Minibinder design against a Flavobacterium putative quinol monooxygenase

The target is a putative quinol monooxygenase from Flavobacterium, with this sequence: MITVTGTFTVKKNKIEEFQTGTLELQNASLNTDKGCIEYKFHQQQDAPENFFVYEIWDEMASLELHGASQHFNKFSKLLEGNLDKELDIRIYNTI

The starting binder is: QLRATFYPDKDDPKKAYINHDGKTYEVEKVSREEGEKRENDPDYLVLRQNRDKDSDDEEDIVYLIIEGVRGLSEDTLILMRLARYILAFLLK

The predicted pose of the binder on its target:
Amino acid sequence: MITVTGTFTVKKNKIEEFQTGTLELQNASLNTDKGCIEYKFHQQQDAPENFFVYEIWDEMASLELHGASQHFNKFSKLLEGNLDKELDIRIYNTI
Amino acid sequence: QLRATFYPDKDDPKKAYINHDGKTYEVEKVSREEGEKRENDPDYLVLRQNRDKDSDDEEDIVYLIIEGVRGLSEDTLILMRLARYILAFLLK
Repeated sequence: MITVTGTFTVKKNKIEEFQTGTLELQNASLNTDKGCIEYKFHQQQDAPENFFVYEIWDEMASLELHGASQHFNKFSKLLEGNLDKELDIRIYNTI
Repeated sequence: QLRATFYPDKDDPKKAYINHDGKTYEVEKVSREEGEKRENDPDYLVLRQNRDKDSDDEEDIVYLIIEGVRGLSEDTLILMRLARYILAFLLK
């Protein structure tokens, strides 16, 4: 079982588009991706351009399938050209 | 924990960077031919990512190369292989 966290910052004029896009990705992942245990987006309370995602997957193979999904592809196209800061990804073995 | 940060090149849409453990690695989107040429080269990590799982079209497969990986730990190589999901869509 693995835990993934990610942080990213979007352009301020794109916040609403990313609010919609992140909720779509979250719901599609929970409803359709085999092995998806948790998938939750958050925004920083006083800086809504900063997004945080928390994910739990049963195994690495499930995460690999998620990366190939149409809903992940759609979200990743939204990221294209809109990342002004580093995307921070962390991967843990879930205890 | 495995940790990395990822960012695209500001000027070259085929390039991105992985920062891990204080070092920066260049990632480049390459042709299939260039990727296949490097597959057995220990100085390179070659990553293949299908951007559309429902497509049989080979043009939906993205090849990425990372140079300078000789002697890196397996944990670092695993992190780089996991990054292919993100990097395949950052690079156009």

All structures and effects on binding are a prediction model's presumably reasonable guesses, not measurements.

The first step makes the replacements F6Y and L82M in the starting binder, which serves as the template. Its Phe6 forms a backbone hydrogen bond with target Leu87 and lies against Leu87 and Ile89, while its Leu82 touches target Met60 and Ile91. The pair is predicted to be tolerated, with no clear gain, so the template stays. Tyr6 keeps the backbone bond and target Ile89, and Met82 keeps Ile91. Both resemble the residues they replace, which probably explains the indifference.

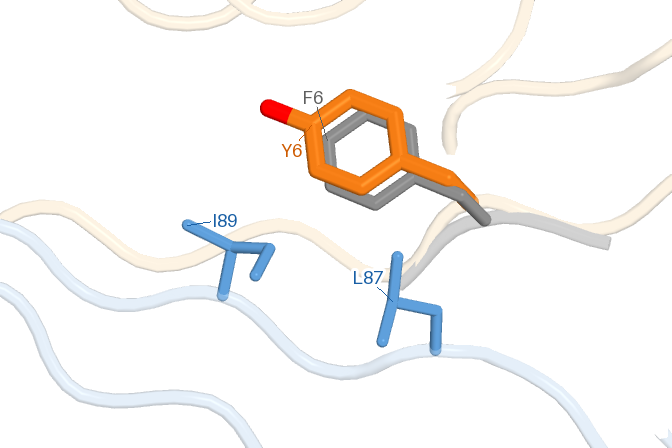
F6Y beside target Leu87 and Ile89, with the old side chain gray, the new one orange and the target's residues blue. Dashes in these pictures mark polar contacts in a single prediction; only those that persist from model to model count as bonds in the text.

Next come L2E, R3E and Q49L. In the binder's first strand, Leu2 pairs through its backbone with target Ile91, and Arg3 forms a salt bridge with target Asp88 while lying along Arg90. Binder Gln49 grazes target Gly67 and Ala68. The variant is predicted to bind more weakly and is dropped. It has no reliable placement, but Glu3 would face an acidic partner, a plausible source of repulsion.

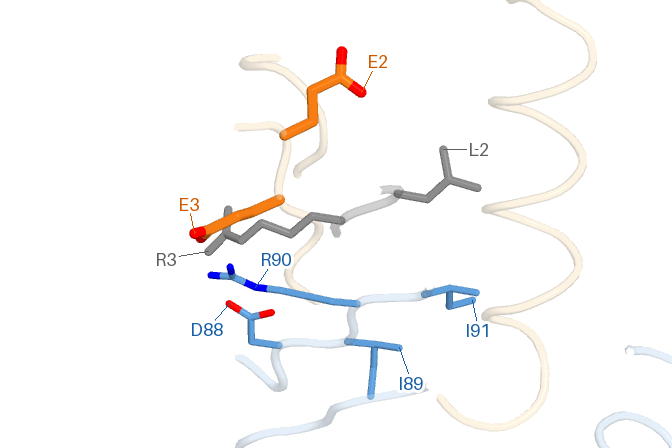
R3E and L2E laid onto the template's pose, near target Asp88, Ile89, Arg90 and Ile91.

A4N, L79V and F89N follow. Binder Ala4 bonds to the backbone of target Ile89. In the binder's second helix, Leu79 brushes target Ile91 and Phe89 rests on target Asn73 and Ser76. This step is predicted to destabilize the complex. The docking becomes uncertain, perhaps because two nonpolar positions turn polar and the helix loses a broad ring.

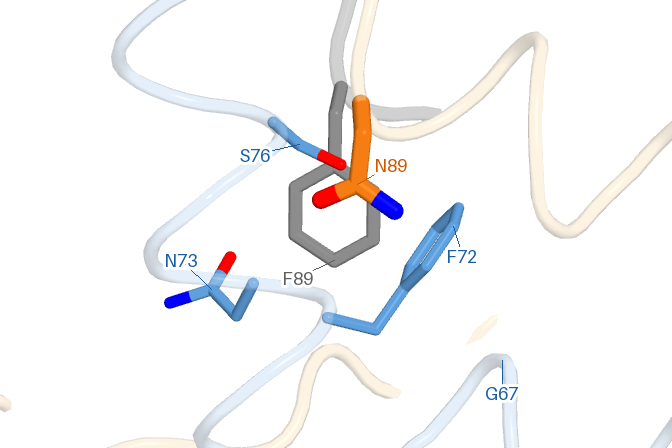
F89N with target Gly67, Phe72, Asn73 and Ser76.

The next step combines Q1L, R3N and L90W. Binder Gln1 touches and hydrogen-bonds to target Tyr92, Arg3 pairs with target Asp88, and Leu90 just reaches target Leu83. The result is inferior by the score, and no dependable pose emerges. Leucine has no side-chain hydrogen bond to offer and asparagine no charge, so the strand may lose two polar anchors.

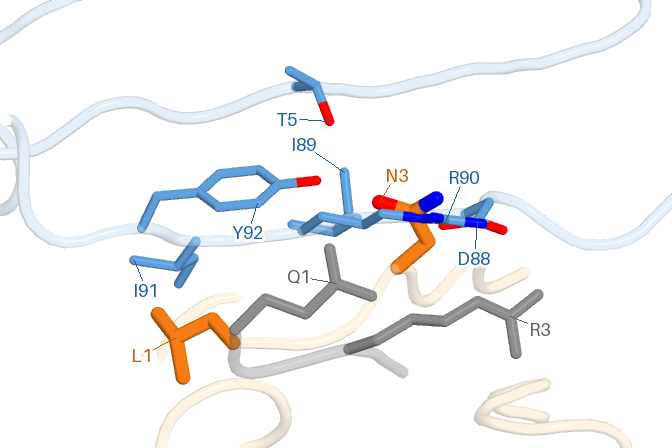
Q1L and R3N laid onto the template's pose, near target Thr5, Asp88, Arg90 and Tyr92.

R3W, R51S and I86K alter the binder's bridge to target Asp88, a loop residue whose backbone bonds to target Asn73, and an isoleucine seated on target Phe72 and Leu87. Together they are predicted to weaken binding. The model cannot place the variant with confidence. Besides removing the salt bridge, the step puts a charge on a hydrophobic patch, which is probably costly.

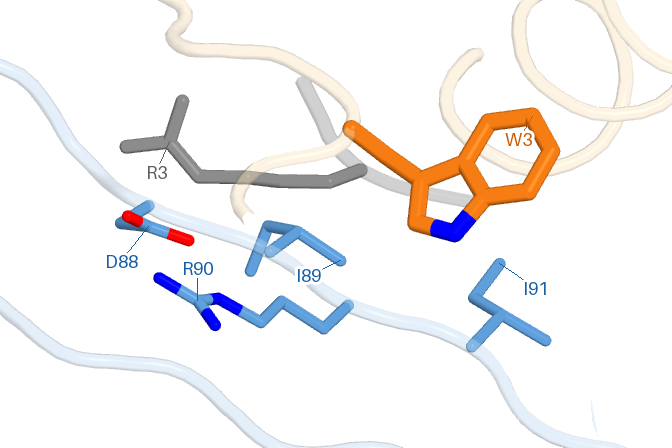
R3W laid onto the template's pose, near target Asp88, Ile89, Arg90 and Ile91.

F6L, D52N and Y85R are tried next. Binder Phe6 covers target Leu87 and Ile89, Asp52 grazes target Gln70, and Tyr85 lies on target Glu64 and Gly67, hydrogen-bonding to the Glu64 backbone. The variant is predicted to bind far more tightly and becomes the template. Leu6 keeps target Leu87, Asn52 has no lasting partner, and Arg85 touches target Ala68. Binder Asp75, Ile78 and Leu79 gain target Met60, Glu64 and Ile89 respectively, although binder Lys92 loses its bridge to target Glu80. Removing two rings may let the helix settle differently, but no single replacement can take the credit.

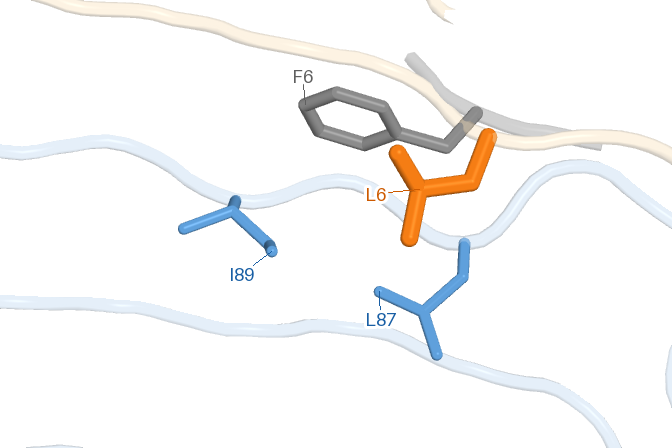
F6L beside target Leu87 and Ile89.

R3S, K53Y and I78L then change the binder's partner for target Asp88, a loop lysine on target Gln70, and a helix residue on target Met60 and Glu64. The combination is predicted to be very damaging. Ser3 touches only target Arg90, Leu78 keeps only Met60, and binder Arg81 loses a salt bridge to target Glu64. Tyr53 adds target Asn73 and binder Arg51 gains a bridge to target Glu80, but these apparently cannot offset the losses.

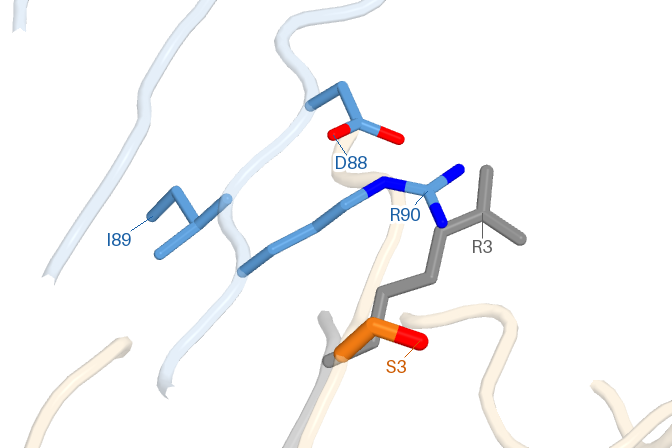
R3S with target Asp88, Ile89 and Arg90.

I78H and L90I affect the two ends of the binding helix, where Ile78 meets target Met60 and Glu64, and Leu90 meets target Leu79, Glu80 and Leu83. Binding is predicted to weaken. His78 has no stable contact, Ile90 hardly reaches target Leu83, and the bridge from binder Arg81 to target Glu64 again disappears. The helix seems to lose its grip at both ends.

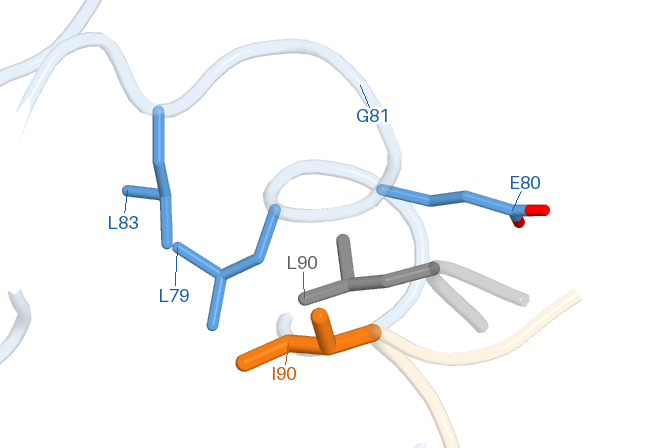
L90I with target Leu79, Glu80, Gly81 and Leu83.

Q1M and R85Y replace the binder residues that touch target Tyr92 and Ala68 respectively. This step is predicted to destabilize the complex greatly, and it leaves the pose undefined. The starting binder docks with Tyr85, so tyrosine is not excluded in itself. It may suit the resettled helix poorly, or the hydrogen bond from Gln1 may be missed.

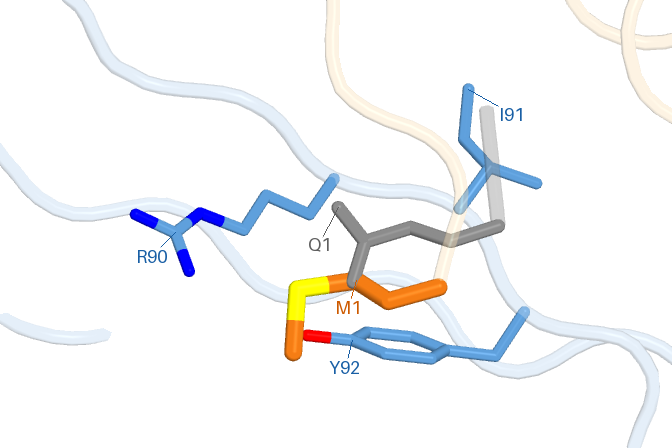
Q1M near target Arg90, Ile91 and Tyr92.

Y7R, A16G and E67K come next. Binder Tyr7 lies against target Glu86, while Ala16 and Glu67 have no regular contact with the target. The step is predicted to be highly advantageous, and all three are carried forward. Arg7 adds a salt bridge to target Glu86, binder Asn19 hydrogen-bonds to the same glutamate, and binder Leu82 gains target Ile89. Charge pairing is the likeliest reason, though Gly16 and Lys67, still out of contact, could help indirectly.

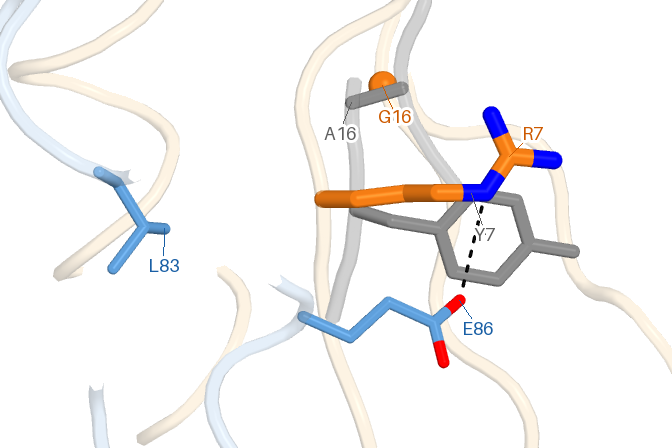
Y7R and A16G near target Leu83 and Glu86.

A4F, R7M and I78W involve the binder residue paired with target Ile89, the new bridge to target Glu86, and the contact with target Met60 and Glu64. The variant is far inferior by the score. Phe4 adds packing on target Ile89, and Trp78 reaches target Ile91 and hydrogen-bonds to Glu64. However, Met7 cannot form a salt bridge, and binder Asp75 and Leu79 lose target Met60 and Ile89. The larger rings may displace existing contacts.

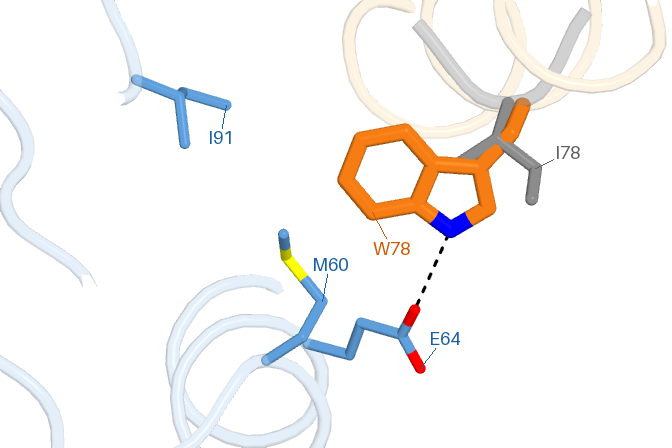
I78W with target Met60, Glu64 and Ile91, the old binder laid onto the new pose.

R7Y, R51D and K53H remove three basic residues from the binder: Arg7 bridges to target Glu86, Arg51 skims target Lys77, and Lys53 touches target Gln70. Much weaker binding is predicted. Asp51 and His53 keep the same neighbors, but Tyr7 merely lies against target Glu86, and the hydrogen bond from binder Asn19 goes too. This supports a role for Arg7 without separating it from the other charge changes.

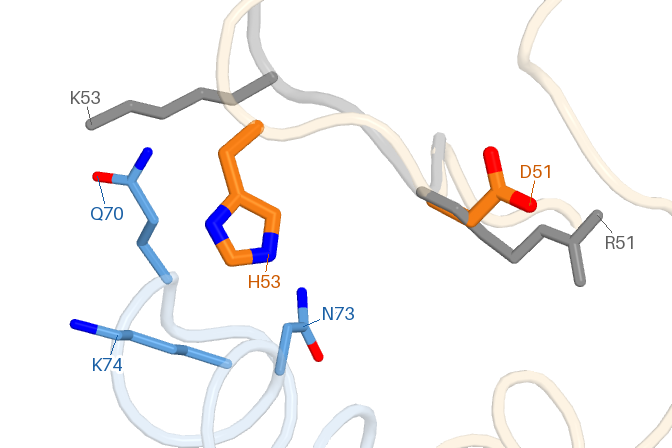
K53H and R51D near target Gln70, Asn73 and Lys74.

In the step with N19K, Q49H and L90W, the outgoing binder residues are Asn19, bonded to target Glu86, Gln49, grazing target Asn73, and Leu90, on target Leu79 and Glu80. The set is predicted to be damaging. Trp90 adds target Leu83, Leu87 and a hydrogen bond to the Ser76 backbone, and His49 changes little. Lys19 finds no partner, however, and binder Leu82 loses target Ile89. A positive charge near target Glu86 apparently needs the right geometry as well.

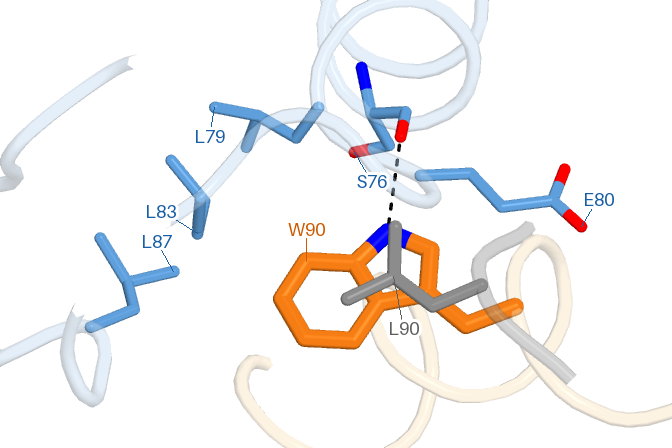
L90W with target Ser76, Leu79, Glu80, Leu83 and Leu87.

R7N, I78R and F89R act on the binder's contacts with target Glu86, with Met60 and Glu64, and with Asn73, Ser76 and Lys77, respectively. They are predicted to weaken binding sharply. Arg78 and Arg89 form salt bridges to target Glu64 and Glu80, but Arg89 also sits near the positive target Lys77. Asn7 has no bridge, and binder Gln1 and Thr5 lose their hydrogen bonds. New ion pairs on the helix seem a poor trade for a loosened strand.

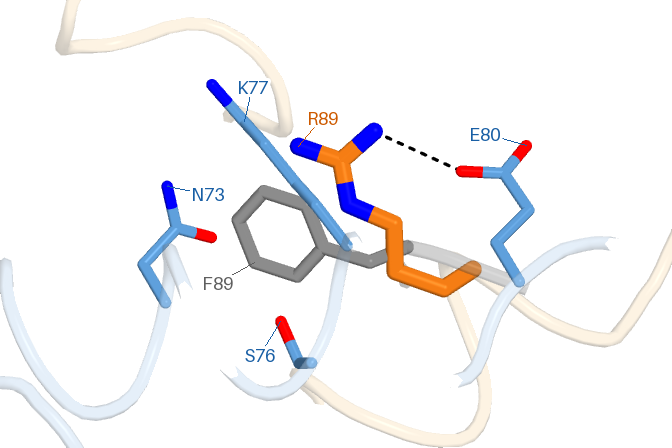
F89R with target Asn73, Ser76, Lys77 and Glu80.

L6F and I86V follow, at binder positions resting on target Leu87 and Phe72 respectively. The complex is predicted to be strongly destabilized. Phe6 regains target Ile89, and Val86 touches target Leu87 instead of Phe72. Binder Asn19 loses target Glu86, and binder Leu79 loses target Ile91. The fit between strand and helix may depend on side-chain size at these positions.

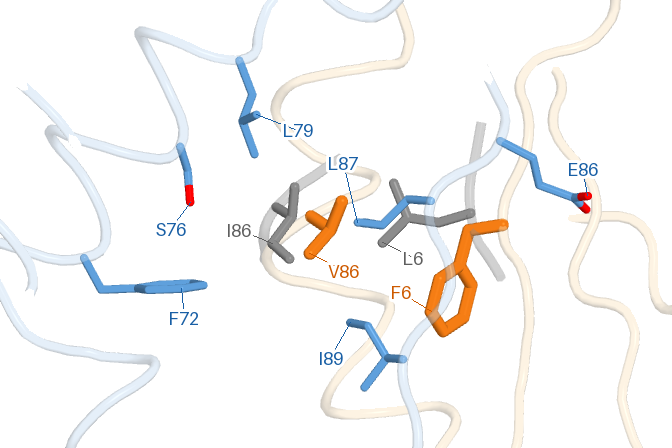
L6F and I86V with target Phe72, Ser76, Leu79, Leu87 and Ile89.

The replacements L6N, A83N and R85F concern binder Leu6 on target Leu87, Ala83 at the edge of target Ile89, and Arg85 on target Ala68. This variant is predicted to bind far more weakly. No trustworthy pose remains, possibly because two polar amides would face the hydrophobic side of the target's strand.

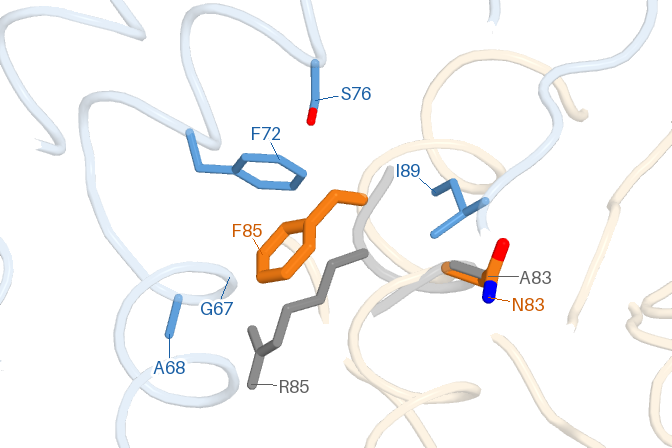
R85F and A83N near target Gly67, Ala68, Phe72, Ser76 and Ile89.

E39R and R84M change one residue in each binder helix, neither in sustained contact with the target. The pair is predicted to stabilize the complex, and this variant becomes the template. The new side chains also stay out of contact, and the only addition is binder Arg85 touching target Gly67. The contacts do little to explain the gain.

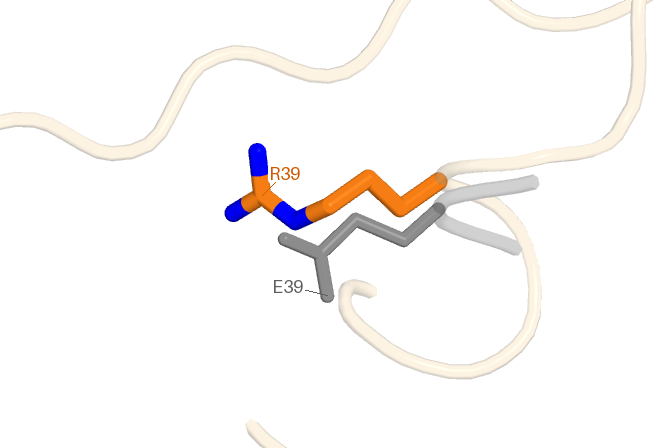
E39R, with no target residue close enough to be drawn.

Q1W, R3Y and R85F put rings in place of binder Gln1, on target Arg90 and Tyr92, Arg3, bridged to target Asp88, and Arg85, on target Gly67 and Ala68. By the score, the variant is greatly inferior. Phe85 keeps the same partners, but Trp1 lacks the hydrogen bond to target Tyr92 and Tyr3 lacks the salt bridge. Aromatic packing seems a poor substitute for those polar links.

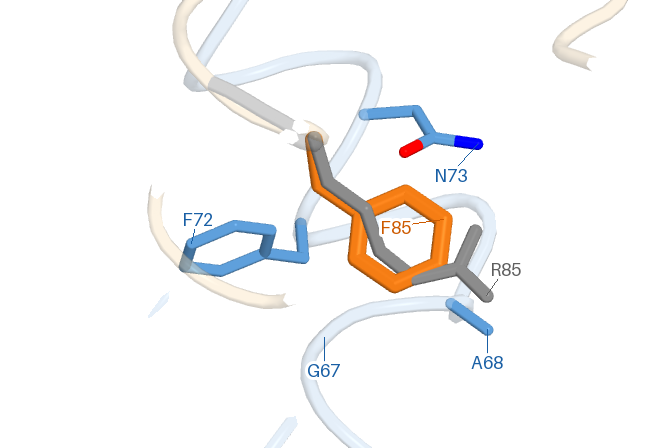
R85F with target Gly67, Ala68, Phe72 and Asn73.

The best design carries F6L, Y7R, A16G, E39R, D52N, E67K, R84M and Y85R. It has a confidently modelled interface and is predicted to bind far more tightly than the starting binder. Its sequence is: QLRATLRPDKDDPKKGYINHDGKTYEVEKVSREEGEKRRNDPDYLVLRQNRNKDSDDEEDIVYLIIKGVRGLSEDTLILMRLAMRILAFLLK

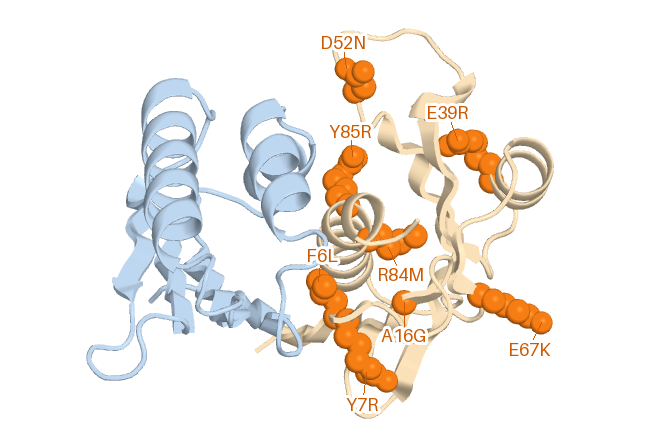
The final complex, with the target pale blue, the binder pale orange and side chains that differ from the start as orange spheres.

The predictions favor a binder strand whose positions 2, 4 and 6 pair through the backbone with target Ile91, Ile89 and Leu87. Position 6 suits a medium-sized hydrophobic residue such as leucine. The alternating positions favor polar or basic side chains: binder Gln1 for target Tyr92, Arg3 for target Asp88, and Thr5 and Arg7 for target Glu86.

Alongside the strand, the predictions favor a helix with aliphatic Ile78, Leu79, Leu82, Ile86 and Leu90 covering target Met60, Leu63, Phe72, Leu79, Leu87, Ile89 and Ile91. At its edges, binder Arg81 pairs with target Glu64, Arg85 lies over target Gly67 and Ala68, and Phe89 covers target Asn73, Ser76 and Lys77. The changes to avoid are removing the strand's salt bridges, putting polar or charged residues on the hydrophobic face, and adding large rings just to gain contact. Every step combines replacements, so these preferences are inferred rather than isolated.